Researcher: How does a small helical binder grip a surface where an exposed tryptophan and other greasy side chains lie among charges and backbone groups that need polar partners? That is the problem at this site on a xylose isomerase-like TIM barrel domain-containing protein from Saprospiraceae.

The target is: MYRNQILVRNIKHLTDARYFAAMGVDWMSMELNNDPTSFMRWHTFKDWVEGVKLAAEIDAVDEMLLSKTIIDARPDGVILTQLIDLEGISDAELFFDTQYVNLDKCPNDSFSIIHFDEIEADQILELNPATTFLQHDWTLDVLDKLLGLGYMGGICFTGGDEDATGMRDYELTDKLIERLMG

The starting minibinder is: MKRFSDLSEEEKERLAEIFRKYKPSMDPPTAERLLAEFKGVDELSDEDFVRAYSDLREYMARQ

A model of the two together, with the target as the first chain:
């Protein structure tokens, strides 16, 4: 039975990572940057979190630095805000955090992350569900309306910090993921 | 709280041996409790666990 893919971005805490993995999300992402703590967190989560693919959020403006980061981290996917070709560098899946108007510039075998606030309802139906994730601060009402349009693509959440994601966020998140899982 | 570098070599090797042998079947809460015990605290924050495990991981890689 088909269901919407789920991506949770910018996980920072092991507790959140364990929660989302247990809920059966397909992808999680973590920031990788020049702070050594980001790599410590990456390798720790890679060693201890199972059943989910891990994507690296990289603010890469230099292909050589990007290549070194990918070799060290060995991610399942990479999330970029710039259209950079990784062919010959990595087998990782590519996600481009981009705008609807730039979709025709994305490689055919890449994922796109489109922010829900930036598109119109008629544009939603034109998205390729196999390669698109819609990102939003979802509520049940908004999610239900989207699904009622027949949207079959990916759903993207942002992870919060420990204080903001605490008991309140898990309660809503439980309901949202349950709705997506059927 | 103790840093991993403050542990004796005997303590480091015992911890490494436990993780080397049991990690494939160990869940994260168990790893957190074990590392908390070696650091002399009741529990580790996520950040403290990441740092402690990273130090242990590096020690094991040099082995």
């Amino acid at each position: 039975m088909y269901r919407n893919q789920i991506l949770v971005r910018n996980i920072k805490h092991l507790t959140d990572a364990r929660y989302f993995a247990a809920m059966g999300v397909d992808w999680m992402s973590m920031e990788l940057n020049n702070d050594p703590t980001s790599f410590m967190r990456w390798h720790t989560f890679k060693d201890w979190v199972e059943g989910v693919k891990l994507a690296a959020e990289i603010d890469a403006v230099d292909e050589m630095l990007l290549s070194k980061t990918i070799i060290d981290a060995r991610p399942d996917g990479v999330i970029l805000t710039q259209l950079i070709d990784l062919e010959g560098i990595s087998d990782a899946e590519l996600f481009f955090d981009t705008q609807y108007v730039n979709l025709d510039k994305c490689p055919n075998d890449s994922f796109s992350i489109i922010h829900f606030d930036e598109i119109e309802a008629d544009q939603i139906l034109e998205l390729n569900p196999a390669t698109t994730f819609l990102q939003h601060d979802w509520t049940l009402d908004v999610l239900d309306k989207l699904l009622g349009l027949g949207y079959m693509g990916g759903i993207c959440f942002t992870g919060g910090d420990e204080d903001a994601t605490g008991m309140r966020d898990y309660e809503l998140t439980d309901k949202l993921i349950e709705r997506l899982m059927g | 709280m103790k840093r991993f570098s403050d542990l004796s070599e005997e303590e480091k090797e015992r911890l490494a041996e436990i993780f080397r042998k049991y990690k494939p079947s160990m869940d994260p809460p168990t790893a957190e409790r074990l590392l908390a015990e070696f650091k002399g605290v009741d529990e580790l924050s996520d950040e403290d666990f990441v740092r402690a495990y990273s130090d242990l991981r590096e020690y094991m890689a040099r082995q």

Modeller: All structures and binding changes here are computed, not measured. Initially, the binder's Phe19, Lys23, Met26, Pro28, Ala31, Phe49 and Tyr53 surround the target's Trp48. Its third helix also reaches the target's Leu14, Met40, Thr44 and Asp47.

Researcher: Each substitution is in the binder, and each mutant is compared with the incumbent, the best design so far. What does aspartate 46 to methionine do?

Modeller: It is computed to be unfavorable. Asp46, in the third helix, hydrogen-bonds to the target's Thr15 and the backbone of Leu14 and Thr15. The mutant has no reliable placement, plausibly because methionine cannot replace those bonds.

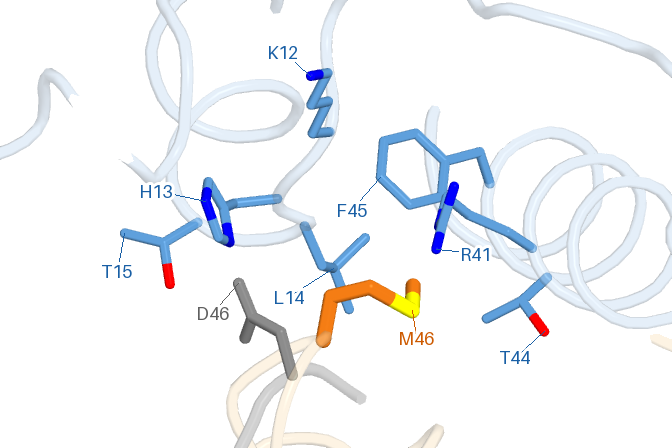
Aspartate 46 to methionine near the target's His13, Leu14 and Thr15, with the old side chain gray, the new orange and target residues blue. Only one of the repeated predictions is pictured each time, with dashes for its possible hydrogen bonds; a bond that most other predictions lack is treated as absent in the text.

Researcher: And proline 28 to tryptophan with arginine 57 to tyrosine?

Modeller: That is a poorer predicted binder, with uncertain docking. Pro28, in the second helix, lies against the target's Arg18 and Trp48, while Arg57, in the third, forms a salt bridge with its Asp47. Added bulk or lost charge could be responsible.

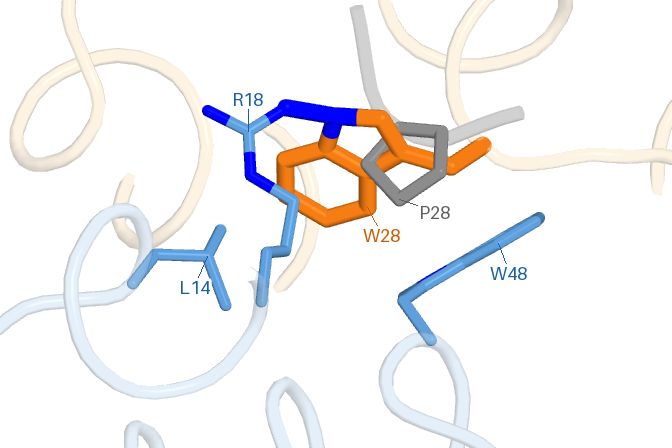
Proline 28 to tryptophan beside the target's Leu14, Arg18 and Trp48.

Researcher: Arginine 14 to glutamate?

Modeller: The computed effect is strongly unfavorable, leaving no dependable pose. Arg14, in the binder's first helix, has no lasting target contact, so contacts don't explain this.

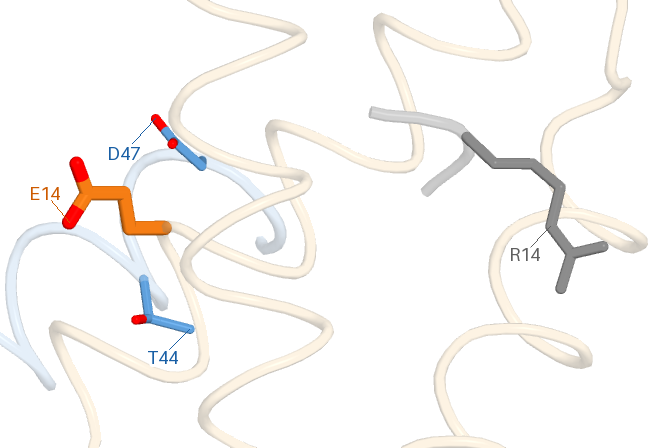
Arginine 14 to glutamate, overlaid on the earlier pose, with the target's Thr44 and Asp47.

Researcher: What about phenylalanine 49 to methionine?

Modeller: It makes a much poorer predicted binder. From the third helix, Phe49 spans the target's Leu14, Thr44 and Trp48. The mutant's placement is unresolved, suggesting that a flexible chain cannot replace that broad, rigid ring.

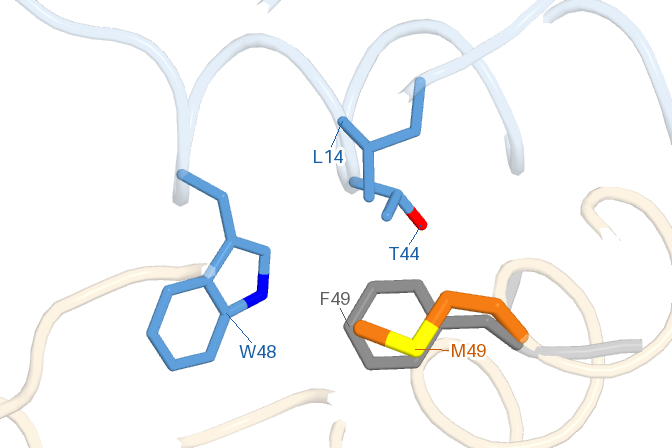
Phenylalanine 49 to methionine among the target's Leu14, Thr44 and Trp48.

Researcher: Alanine 31 to glycine with valine 50 to tyrosine?

Modeller: Together they are computed to be very unfavorable, with no trustworthy complex. Ala31 touches the target's Trp48, and Val50 nestles against its Met40, Arg41 and Thr44. Glycine may loosen the second helix, or tyrosine may crowd the third.

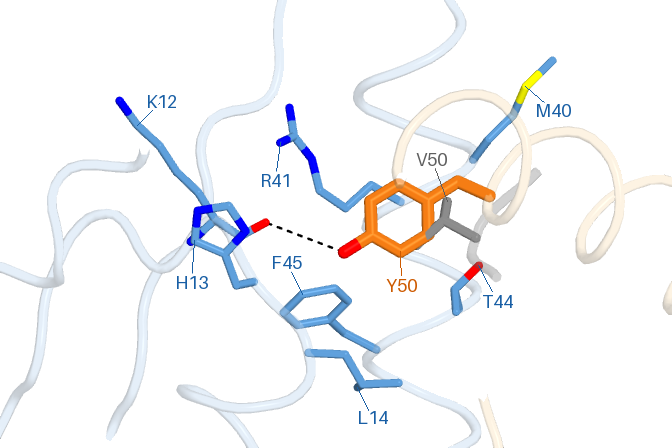
Valine 50 to tyrosine near the target's Met40, Arg41 and Thr44.

Researcher: Aspartate 27 to glutamate?

Modeller: This is a far poorer predicted binder, without a clear docking position. Asp27, in a binder loop, only grazes the target's Trp48, and the charge is unchanged, so the contacts offer no explanation.

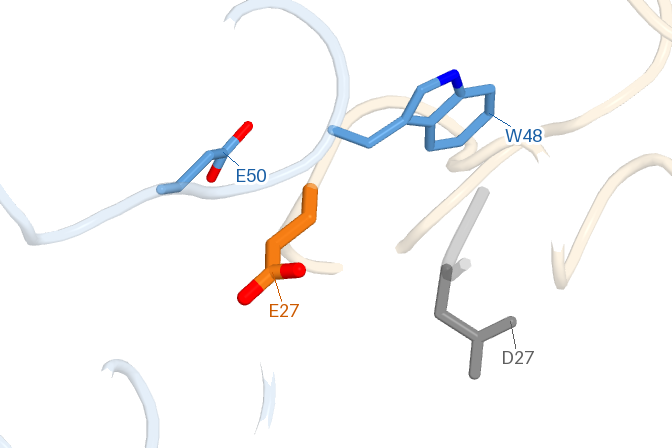
Aspartate 27 to glutamate, overlaid on the earlier pose, with the target's Trp48 and Glu50.

Researcher: Proline 28 to serine?

Modeller: Serine is computed to be highly unfavorable, and the pose becomes uncertain. Small and polar, it probably offers the target's Arg18 and Trp48 less packing surface than proline's ring does.

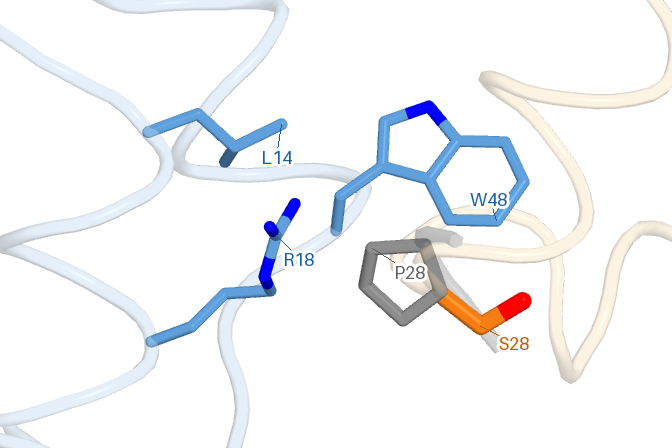
Proline 28 to serine, overlaid on the earlier pose, with the target's Leu14, Arg18 and Trp48.

Researcher: Alanine 31 to tryptophan with aspartate 46 to glutamine?

Modeller: The pair gives a much poorer predicted binder that cannot be placed reliably. Tryptophan may not fit where alanine meets the target's Trp48, and glutamine removes the charge facing its Leu14 and Thr15 backbone. Either could matter.

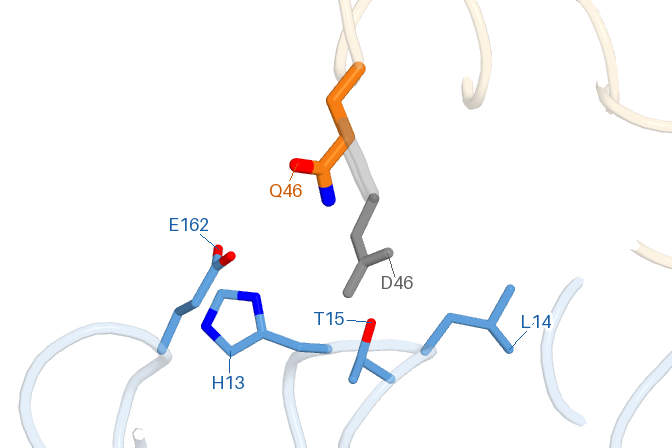
Aspartate 46 to glutamine, overlaid on the earlier pose, near the target's His13, Leu14 and Thr15.

Researcher: Phenylalanine 19 to tryptophan with arginine 51 to tyrosine?

Modeller: They are computed to be unfavorable. Phe19, in the first helix, rests on the target's Trp48, while Arg51, in the third, just brushes its Thr37. The larger ring might disturb packing, but the docking is uncertain and the effects are inseparable.

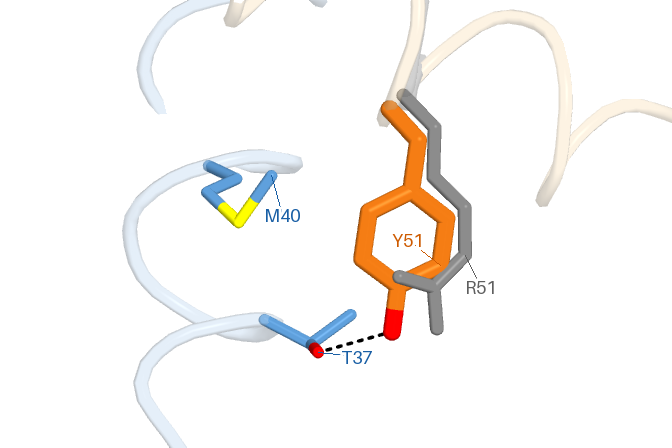
Arginine 51 to tyrosine near the target's Thr37 and Met40.

Researcher: Glutamate 32 to phenylalanine with aspartate 46 to glutamate?

Modeller: This mutant is a better predicted binder and becomes the incumbent. Position 32, in the second helix, trades a salt bridge with the target's Arg18 for a light touch on Leu14. Glu46 keeps the hydrogen bond to the target's Leu14 backbone and gains one to His13, though those to Thr15 drop out, as does the binder's Phe49 contact with Leu14. Retaining a carboxylate may matter, but neither substitution can take sole credit.

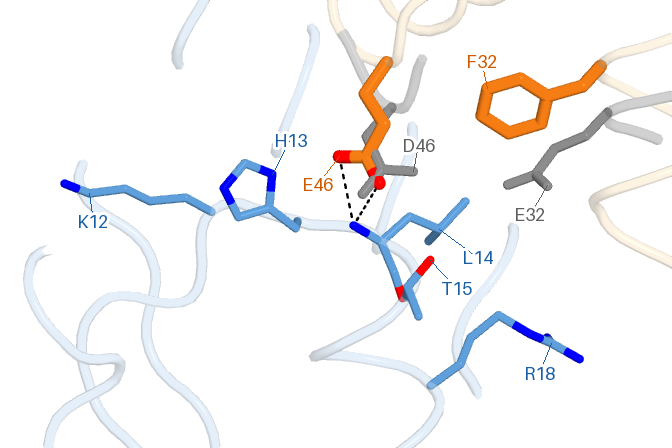
Aspartate 46 to glutamate and glutamate 32 to phenylalanine, with the target's His13, Leu14, Thr15 and Arg18.

Researcher: Alanine 31 to tyrosine?

Modeller: It is computed to be strongly unfavorable, with no convincing pose. Alanine's methyl sits against the target's Trp48, apparently leaving little room for a ring, which also fits the earlier mutant with tryptophan here.

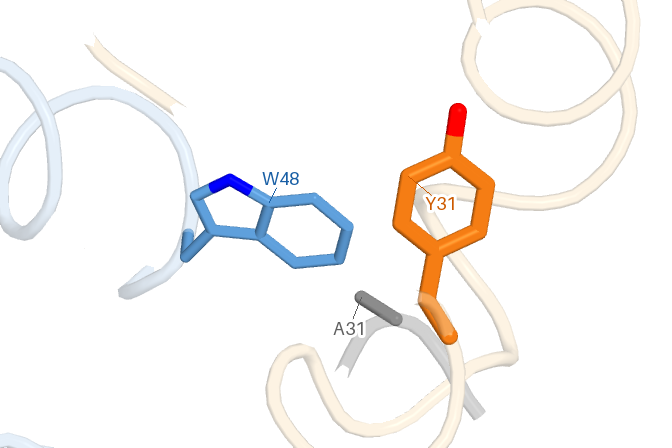
Alanine 31 to tyrosine beside the target's Trp48.

Researcher: Proline 28 to valine?

Modeller: Valine is computed to be favorable and is carried forward. In the incumbent, Pro28 contacts only the target's Arg18, whereas Val28 reaches Trp48 too. The binder's Phe49 also regains the target's Leu14, and its Arg57 adds a hydrogen bond to His43. Compared with serine and tryptophan, a compact hydrophobic group seems to suit this space.

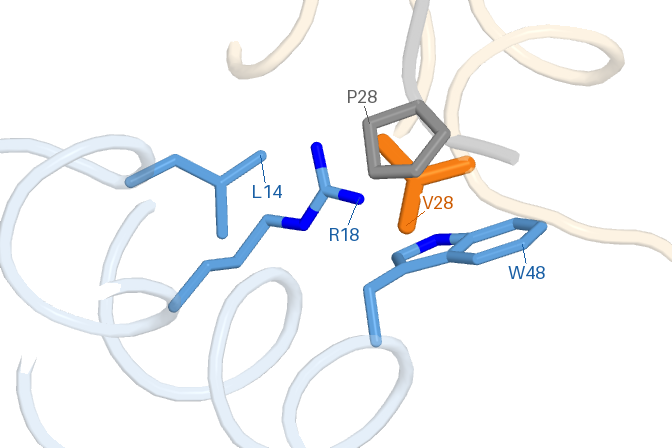
Proline 28 to valine beside the target's Leu14, Arg18 and Trp48.

Researcher: Aspartate 27 to isoleucine with arginine 57 to asparagine?

Modeller: The result is a far poorer predicted binder, its placement unclear. Asp27 hardly meets the target's Trp48, but Arg57 engages both its His43 and Asp47. Losing those interactions is a plausible cause, though isoleucine may contribute.

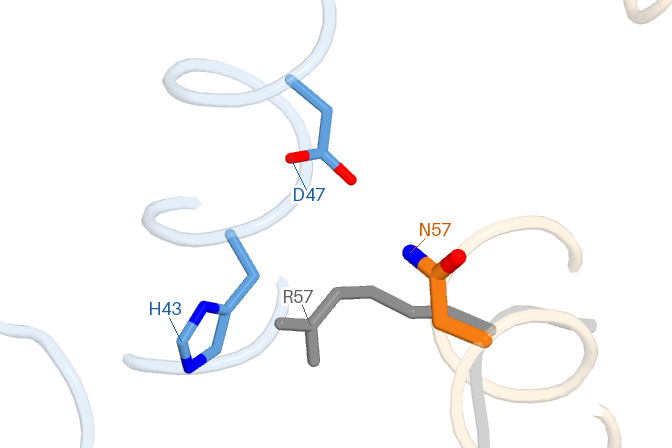
Arginine 57 to asparagine, overlaid on the earlier pose, with the target's His43 and Asp47.

Researcher: Valine 50 to isoleucine?

Modeller: That gives a better predicted binder and a new incumbent. Ile50 meets the same target residues, Met40, Arg41 and Thr44. Its extra carbon probably fills the space more snugly without tyrosine's bulk.

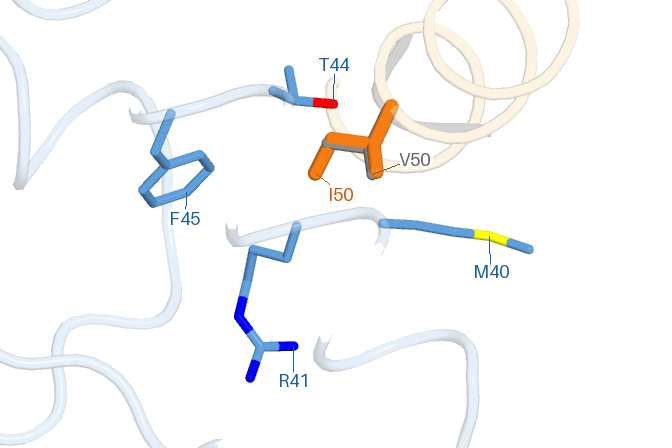
Valine 50 to isoleucine among the target's Met40, Arg41, Thr44 and Phe45.

Researcher: Glutamate 46 to leucine?

Modeller: Leucine is computed to be very unfavorable, and the docking is unresolved. In the incumbent, Glu46 hydrogen-bonds to the target's Thr15 and the backbone of Leu14 and Thr15. Leucine cannot, so like methionine it presumably leaves those groups without a partner.

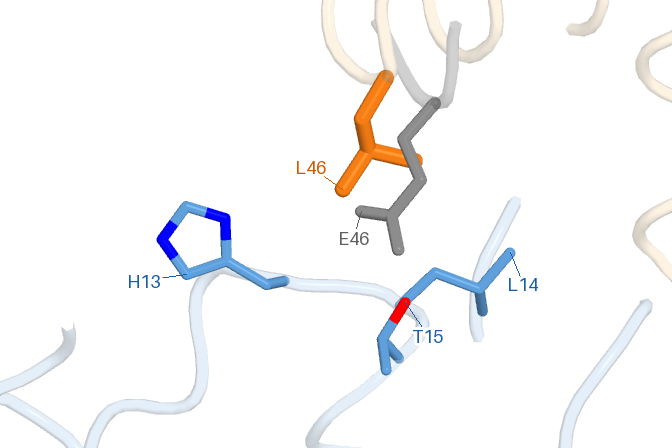
Glutamate 46 to leucine beside the target's His13, Leu14 and Thr15.

Researcher: Arginine 57 to asparagine alone?

Modeller: It is a much poorer predicted binder. Asn57 hydrogen-bonds to the target's Asp47, but the salt bridge and the His43 contacts disappear. A short neutral amide seemingly cannot match arginine's reach and charge, which could also account for the earlier pair containing it.

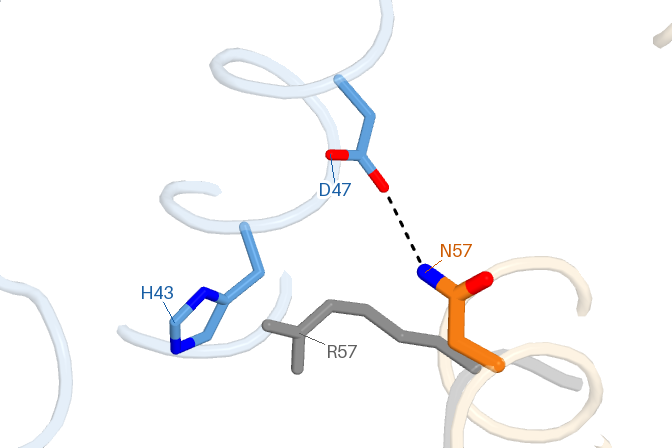
Arginine 57 to asparagine with the target's His43 and Asp47.

Researcher: Tyrosine 22 to aspartate with aspartate 27 to threonine?

Modeller: The combination is computed to be favorable and is kept. Position 22, in the first helix, makes no persistent target contact either way, and Thr27 skims the target's Trp48 as aspartate did. The contacts don't account for the gain.

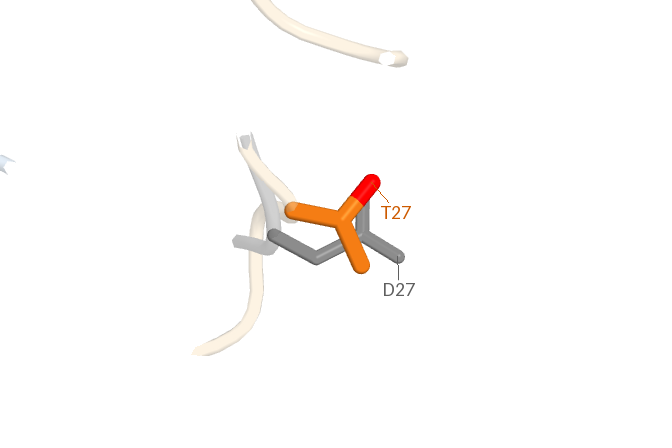
Aspartate 27 to threonine, with no target residue close enough to be drawn.

Researcher: Which design is best overall?

Modeller: That last mutant, carrying Asp22, Thr27, Val28, Phe32, Glu46 and Ile50. It is a far better predicted binder than the start, with a confidently modelled interface.

Its sequence is: MKRFSDLSEEEKERLAEIFRKDKPSMTVPTAFRLLAEFKGVDELSEEDFIRAYSDLREYMARQ

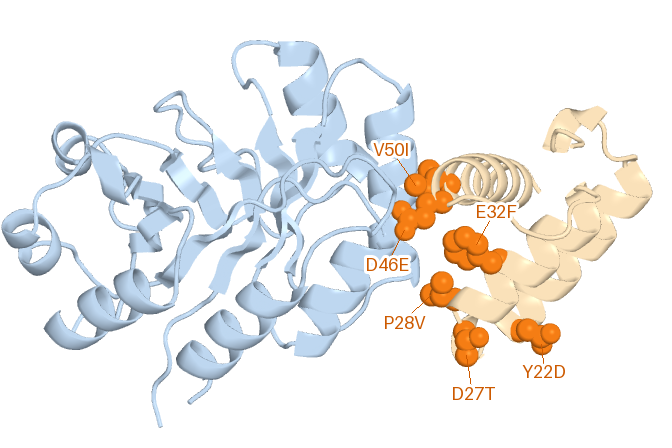
The final complex, with the target pale blue, the binder pale orange and side chains that differ from the start as orange spheres.

Researcher: What does this target want from a binder?

Modeller: The predictions favor enclosing the target's Trp48 with well-fitted side chains: a compact hydrophobic one at binder position 28, alanine at 31 and an aromatic ring at 49, supported by Phe19, Lys23, Met26 and Tyr53. Isoleucine at 50 suits the target's Met40, Arg41 and Thr44 patch.

They also favor two charged anchors, a carboxylate at 46 for the target's Leu14 and Thr15 backbone and arginine at 57 for its His43 and Asp47. They disfavor greasy residues at 46, asparagine at 57, serine at 28, methionine at 49 and large rings at 31. Glutamate at 14 or 27 is also computed to be costly, although those binder positions have little or no target contact.